# Shaping a nanobody against an Aphanomyces MYND-type protein

The target is a MYND-type domain-containing protein from Aphanomyces, and the sequence used here may be just one domain of it. The binder is a 117-residue nanobody, numbered sequentially along its chain rather than by an antibody scheme.

Target sequence: MEVCGHPLCVEAGTKTCSRCHVRRYCSRECQASDWKAHKPVCAARQPRWHERIPRTRVYERFVVSFQLRVEDEYVFGGEMVGTYGEQTGGEPCAPQFMAYVQLAKAKSVLPSDWTDEDDRQLMQLASGAIHSAIEQSDVVTRFGYGEQLVLRALAETIVGPLGQWVDKY

Starting nanobody: QVQLVESGGGLVQSGDSLRLSCTASGRDVKILMMGWYRQAPGKRRELVADILESGRTYYADSVKGRFTISRDNTKDTVYLQMNSLKPEDTAVYYCNALGGRGLRHYWGKGTQVTVSS

Here is the predicted structure of the unmutated complex.
Amino acid sequence: MEVCGHPLCVEAGTKTCSRCHVRRYCSRECQASDWKAHKPVCAARQPRWHERIPRTRVYERFVVSFQLRVEDEYVFGGEMVGTYGEQTGGEPCAPQFMAYVQLAKAKSVLPSDWTDEDDRQLMQLASGAIHSAIEQSDVVTRFGYGEQLVLRALAETIVGPLGQWVDKY
Amino acid sequence: QVQLVESGGGLVQSGDSLRLSCTASGRDVKILMMGWYRQAPGKRRELVADILESGRTYYADSVKGRFTISRDNTKDTVYLQMNSLKPEDTAVYYCNALGGRGLRHYWGKGTQVTVSS
């Protein structure tokens, strides 16, 4: 059991700093009185996929996670979803994307202050783009190396491992 | 494909204003977002401001209150009004557009803005 992070406290550290989620405290009082010492080393948790990008760019990034997953299902899973499924007589892209959005909300992967206006903006960007897929090399070119891994992890959180998305339709 | 043509750069004094404009051409691509990036010597290219077709905007903290982005959807033209310019605003300013077809980004060739003290 870890001890409270306040230097002179010997109680169990049963709570975490609400900001970094790493340093432990027995109480909010100990956390508050330690803040001056903790603040310089309060290491941010790993940012979520949408943190540190402007809201105007969040919609694009989310749609790209769908497009990349559609490509991954085809290339690695041998499955035809999204544009590939639609072109071969399967489900239309729009209902598939809507289900993807509903699953994302259920998994709490969207920003916590997401509103109906964000839904409208998202659907506006998505309406044409969901009829395409995107390869990882294009994701790297647009957003930098490593972002393809972030967006794959996001899609996996939403629809599960490769192959499981198809079972829902 | 989309071609972007910037204009309005130049050399100005600290405290002056400039207005950049950028027109997108390309008949078969809907433009969902337009914006401005800048790159100072020795620094990474950074997003300055952008605007969605709906009018929703973003500004970098370093330019909030001084710069205003606006868009004329009938001309596929974006403007950046830059007020109270500072020497640290000196950079090449690049127009950027997001096309709806596959969510591709298109870039202008850039226009130089130089702010002397």

The site is mostly helical. It takes in the target's Arg55 to Gln67 and Glu117 to Ala129, along with Asp138 and Arg142, while loops contribute Pro54 and Ser132 to Glu135. Each variant is built on the running best, initially the starting nanobody, and compared with it. All structures and binding effects described here are computed, and none has been measured.

## 1. D50E and H105W

This pair ranks far worse than the start, and the model cannot place the variant with confidence. In the starting design, Asp50 in CDR2 hydrogen-bonds to the target's Thr56 and forms a salt bridge with its Arg57, while His105 in CDR3 hydrogen-bonds to the target's Glu60. Glutamate keeps the charge but reaches farther, and tryptophan is much bulkier than histidine. Either could upset closely spaced polar contacts.

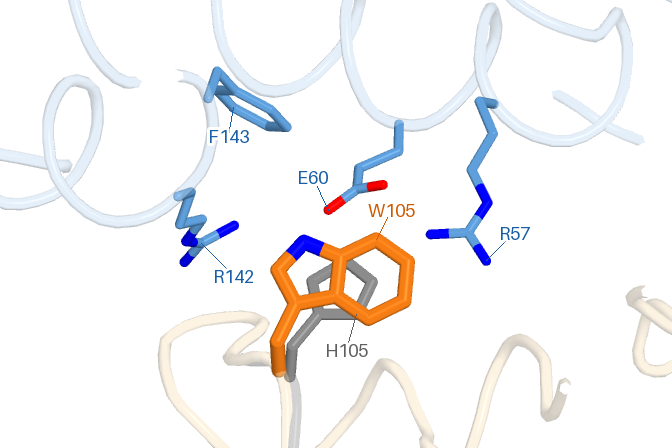
H105W laid onto the earlier design's pose near target Arg57, Glu60 and Arg142, with the old side chain gray, the new one orange and target residues blue. The close-ups each come from a single predicted structure, whose polar contacts are dashed; a bond that most other predictions lack is treated as absent in the text.

## 2. D50A and L52M

Predicted affinity falls sharply with these CDR2 mutations, and no reliable pose emerges. Alanine has no carboxylate to offer the target's Arg57. Methionine puts a more flexible chain in place of Leu52, which rests against the target's Thr56, Tyr59 and Gln121. The missing salt bridge is a plausible cause, though the two effects cannot be separated.

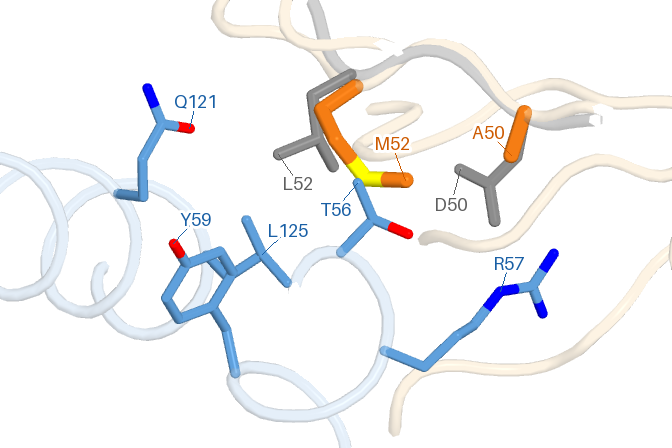
D50A and L52M laid onto the earlier design's pose, near target Thr56, Arg57, Tyr59 and Gln121.

## 3. R104Y

On its own, this CDR3 mutation ranks far worse and leaves the binding mode uncertain. Arg104 only grazes the target's Arg142, so its contacts do not explain such a large effect. Its charge or its influence on the loop's shape may matter.

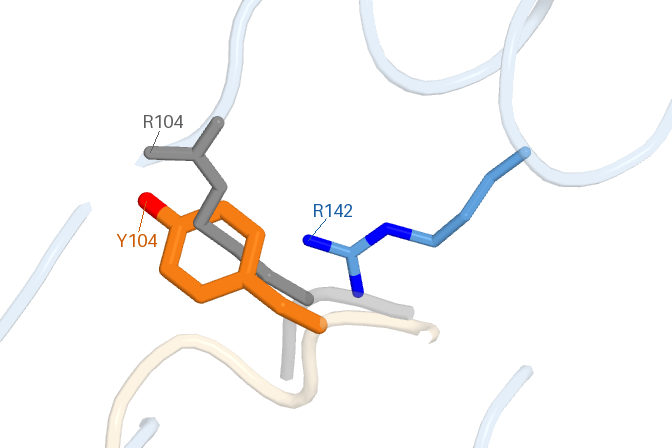
R104Y beside the target's Arg142.

## 4. L32M and H105Q

The variant is predicted to bind more weakly, with no dependable pose. Leu32 in CDR1 makes a hydrophobic contact with the target's Leu125, and methionine keeps that character while losing the branched shape. Glutamine can donate a hydrogen bond, as His105 does to the target's Glu60, but with different geometry. Even mild substitutions are costly in this combination.

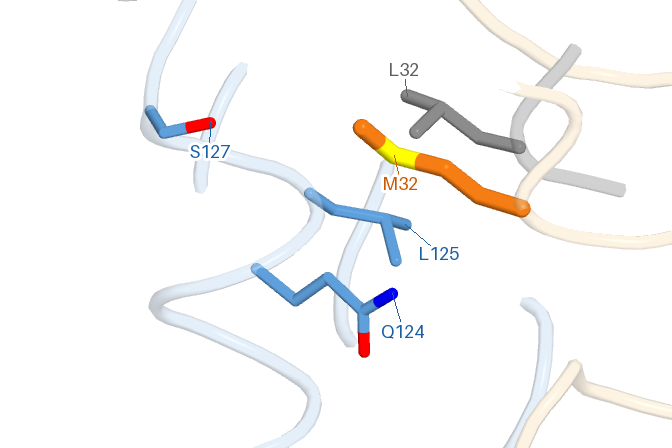
L32M near the target's Gln124, Leu125 and Ser127.

## 5. S54A and R56Y

Together, these CDR2 mutations rank far worse, and the complex is not confidently predicted. Alanine lacks the hydroxyl with which Ser54 can hydrogen-bond to the target's Gln121. The binder's Arg56 has mixed surroundings: it forms a salt bridge with the target's Asp118 and a hydrogen bond with Tyr59, but also lies against the like-charged Arg55. Tyrosine removes both the attraction and the repulsion, and this pair cannot show which mutation does the damage.

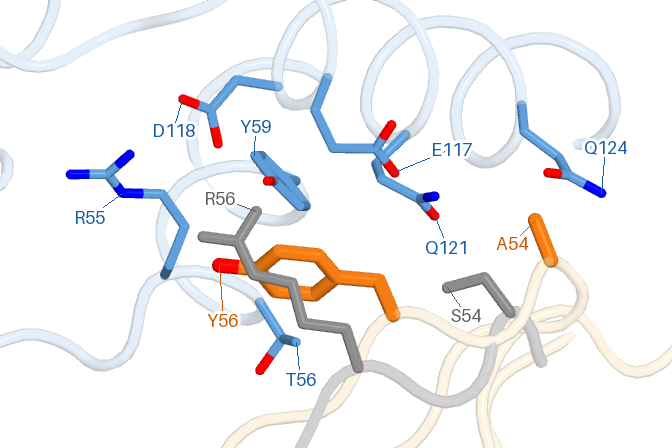
S54A and R56Y among the target's Arg55, Tyr59, Asp118 and Gln121.

## 6. L52V and R56W

Binding is predicted to be much weaker, and the nanobody's placement is unresolved. Valine is shorter than Leu52 and may fail to reach across the target's Thr56, Tyr59 and Gln121. Tryptophan, meanwhile, brings a large, rigid ring system to the spot held by the binder's flexible Arg56. Either could spoil the fit of CDR2.

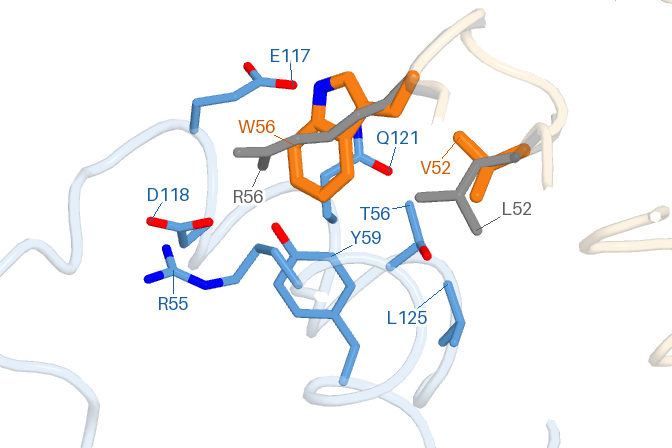
L52V and R56W laid onto the earlier design's pose, near target Arg55, Thr56, Tyr59 and Gln121.

## 7. R56Y and L103W

Predicted affinity rises, and this variant becomes the running best. The binder's Tyr56 gives up arginine's salt bridge and hydrogen bond, escapes the target's Arg55, and lies against target Thr56, Tyr59, Glu117 and Gln121. In CDR3, Leu103 touched the target's Val63 and Ala129. Trp103 extends that patch to Glu60, Val64, Leu125 and Arg142, keeping the backbone hydrogen bond to Arg142.

Elsewhere, the binder's Leu32 reaches target Gly128 and His105 gains a hydrogen bond to target Arg57. Binder Met33 and Leu47 leave Arg57, with Leu47 now meeting target Pro54, and binder Glu53 loses its hydrogen bond to target Gln124.

Broader packing probably outweighs the losses, though neither mutation can take sole credit. R56Y is evidently acceptable here, which casts suspicion on S54A in variant 5.

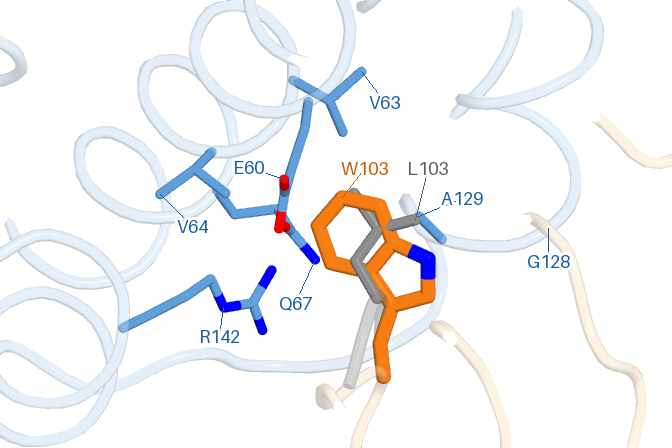
L103W among the target's Glu60, Val63, Val64, Ala129 and Arg142.

## 8. M33L and Y58N

Against the new running best, this pair ranks far worse and yields no trustworthy pose. Met33 in CDR1 now contacts the target's Thr56, and Tyr58 in CDR2 sits against the target's Pro54. Aromatic rings pack well on proline, and a small, polar asparagine would be a poor substitute. The shorter reach of leucine at 33 may also contribute.

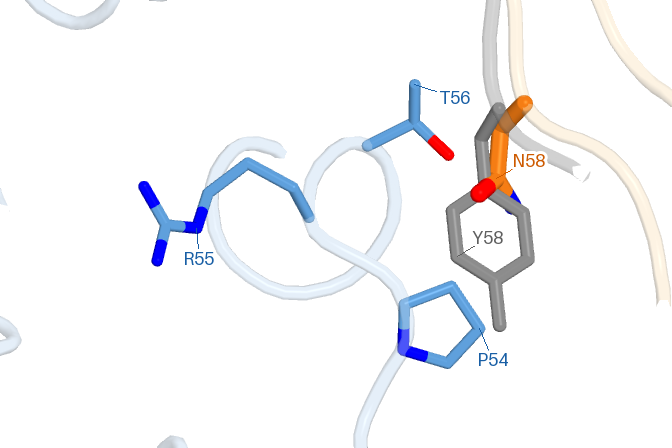
Y58N near the target's Pro54, Arg55 and Thr56.

## 9. M33L and D50S

The result is a steep drop in predicted affinity, again without a settled pose. Both original residues touch the target's Thr56. Serine might preserve Asp50's hydrogen bond there, but it cannot form the salt bridge with target Arg57. Since M33L also appears in the previous variant, it remains an equally open suspect.

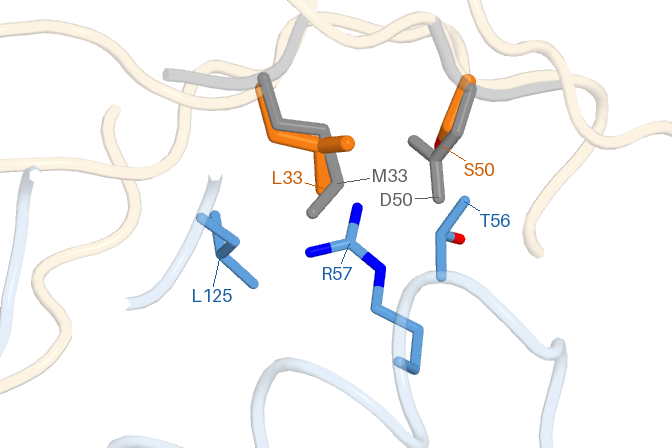
M33L and D50S laid onto the earlier design's pose, near target Thr56, Arg57 and Leu125.

## 10. Y56Q and W103Q

With glutamine at both positions, the design ranks far worse and cannot be positioned reliably. The binder's Tyr56 covers the surface around target Tyr59, while Trp103 covers target Val63, Val64 and Ala129. Smaller, polar amides probably replace that packing poorly, at one position or both.

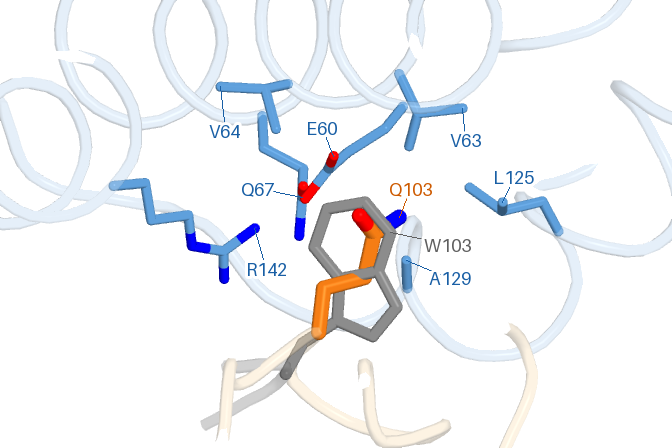
W103Q near the target's Glu60, Val63, Val64 and Ala129.

## 11. W103D

This single mutation is predicted to bind far more weakly, and its pose is uncertain. Aspartate would put a short, charged group where tryptophan meets the target's valines, close to the negative Glu60. The target's Arg142 might look like a partner, but the existing hydrogen bond to it uses the binder's backbone and needs no acidic side chain.

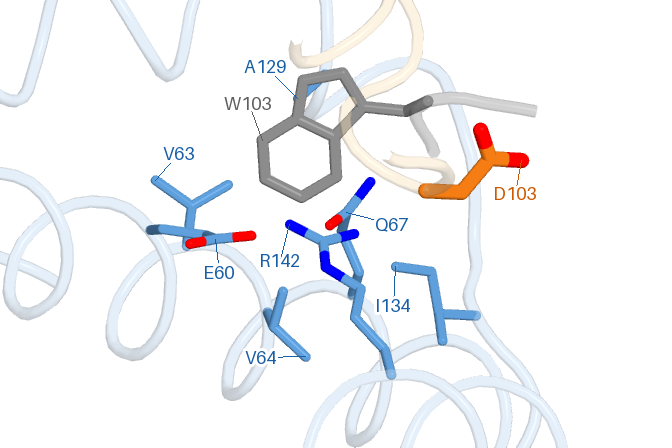
W103D near the target's Glu60, Val63, Val64 and Arg142.

## 12. W103M

Methionine ranks better than tryptophan and is carried into the running best. Met103 retains the packing with target Glu60, Val63, Val64 and Ala129, as well as the backbone hydrogen bond to Arg142. It stops packing against Leu125 and Arg142 and picks up Ile134, while binder Met33 returns to target Arg57. Read alongside the aspartate result, this suggests that the patch favors a hydrophobic side chain, and that flexibility serves it better than sheer bulk.

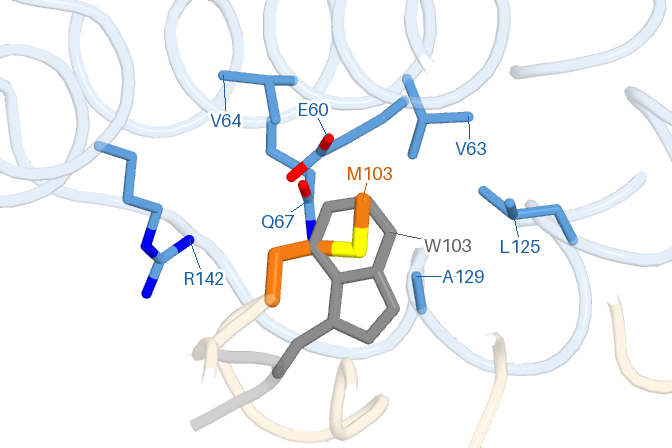
W103M among the target's Glu60, Val63, Val64, Leu125 and Ala129.

## 13. K30S

Predicted affinity is essentially unchanged, so the running best keeps its lysine. Lys30 in CDR1 only brushes the target's Gly128, and serine makes no lasting contact. Binder Met103 also slips off target Val64 without apparent cost. Position 30 seems peripheral to the interface.

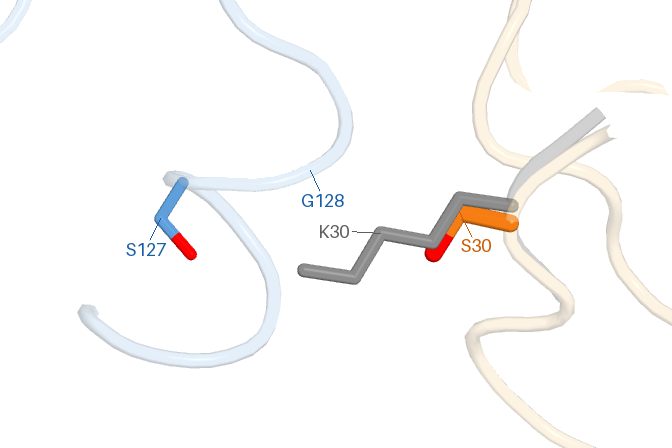
K30S near the target's Ser127 and Gly128.

## 14. L32Y and S54G

These mutations rank far worse, leaving no convincing pose. The binder's Leu32 fits against target Leu125 and Gly128, where a tyrosine ring may be too large. Glycine at 54 removes the serine side chain, and probably its hydrogen bond to target Gln121, while loosening the CDR2 backbone. Either change could be responsible.

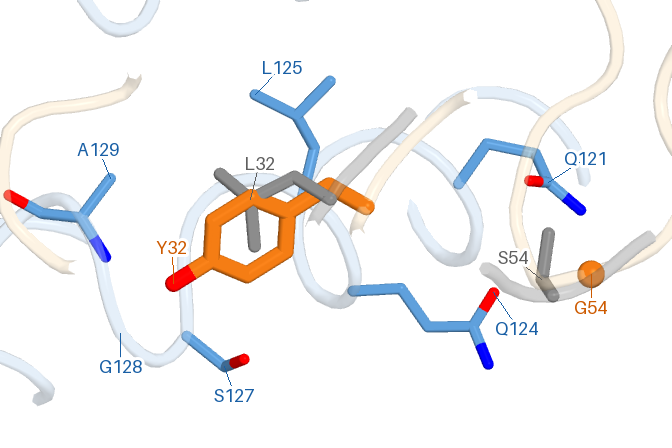
L32Y and S54G near the target's Gln121, Leu125 and Gly128.

## 15. L32N

Asparagine alone lowers predicted affinity sharply. It still touches the target's Leu125 but loses Gly128. Other contacts shift too: binder Met33 leaves target Arg57, binder Tyr56 leaves target Tyr59, and binder Met103 trades target Val64 for Leu125. Asparagine is close to leucine in size, so the likely problem is a polar amide facing a nonpolar surface.

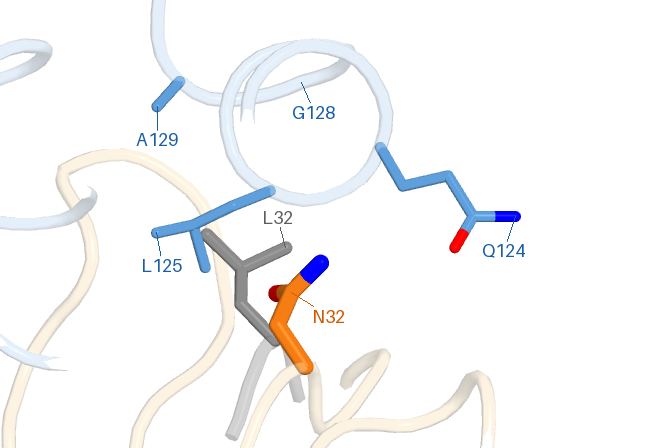
L32N near the target's Leu125, Gly128 and Ala129.

## 16. T57A and G100S

The pair is predicted to bind more tightly and becomes the running best. Position 57 in the binder's CDR2 has no persistent target contact as either threonine or alanine. Ser100 in CDR3, like the glycine before it, only skims target Gly128, Ala129 and Ser132.

The visible changes lie elsewhere. Binder Arg104 now packs against target Asp138 and forms a salt bridge with it, while binder Gly102 loses its backbone hydrogen bond to target Arg142 and Met103 leaves target Val64. Serine may bias CDR3 toward a shape that allows the salt bridge, but neither mutation is tested alone.

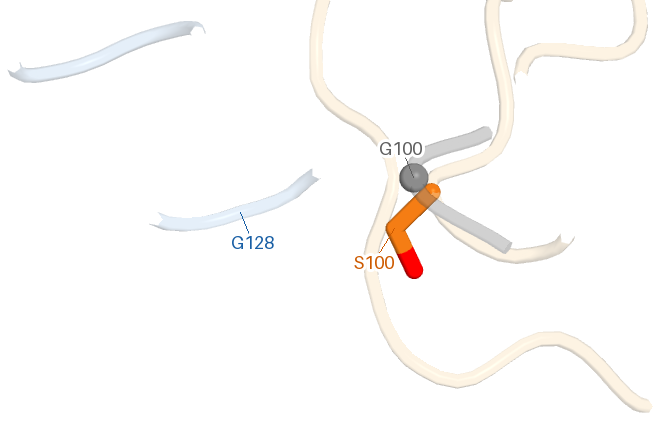
G100S beside the target's Gly128.

## The final design

Variant 16 is the overall best and ranks far better than the start, with a confidently predicted interface. It carries R56Y, T57A, G100S and L103M.

Final nanobody: QVQLVESGGGLVQSGDSLRLSCTASGRDVKILMMGWYRQAPGKRRELVADILESGYAYYADSVKGRFTISRDNTKDTVYLQMNSLKPEDTAVYYCNALGSRGMRHYWGKGTQVTVSS

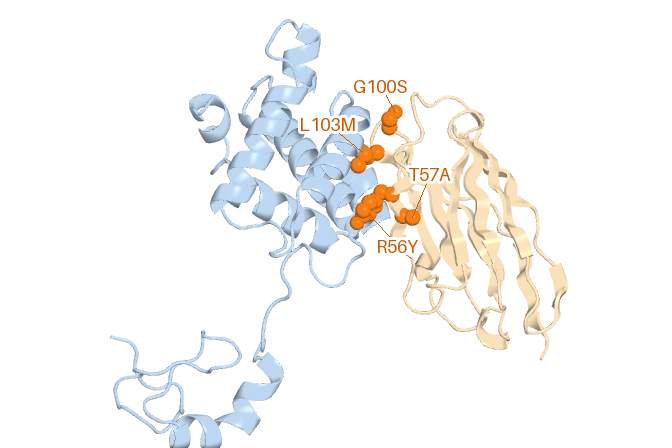
The whole final complex, with the target pale blue, the binder pale orange and side chains that differ from the start shown as orange spheres.

## What this target wants from a binder

The predictions favor nonpolar side chains at binder positions 32 and 103, and single mutations support both. Leucine suits 32, against target Leu125, Gly128 and Ala129. Methionine suits 103, against target Glu60, Val63 and Ala129, with its backbone bonded to Arg142. Arginine is favored at 104, where it ends up paired with target Asp138.

Around the target's Pro54 to Glu60 and Gln121, the favored design combines packing with precise polar contacts. Binder Met33, Leu52, Tyr56 and Tyr58 supply packing, joined by the untested Leu47 and Leu98. Binder Asp50 and the untested Tyr37 engage target Arg57, binder Ser54 bonds to target Gln121, and binder His105 bonds to target Glu60. The case for each tested residue in this group is less direct, since all were changed only in pairs.

The predictions argue against asparagine at 32, aspartate at 103 and tyrosine at 104, and for caution with Asp50, Leu52, Ser54 and His105, whose replacements always accompany a loss. Position 30 tolerates serine, and the gain with Ala57 and Ser100 suggests that residues with little target contact can still influence predicted binding.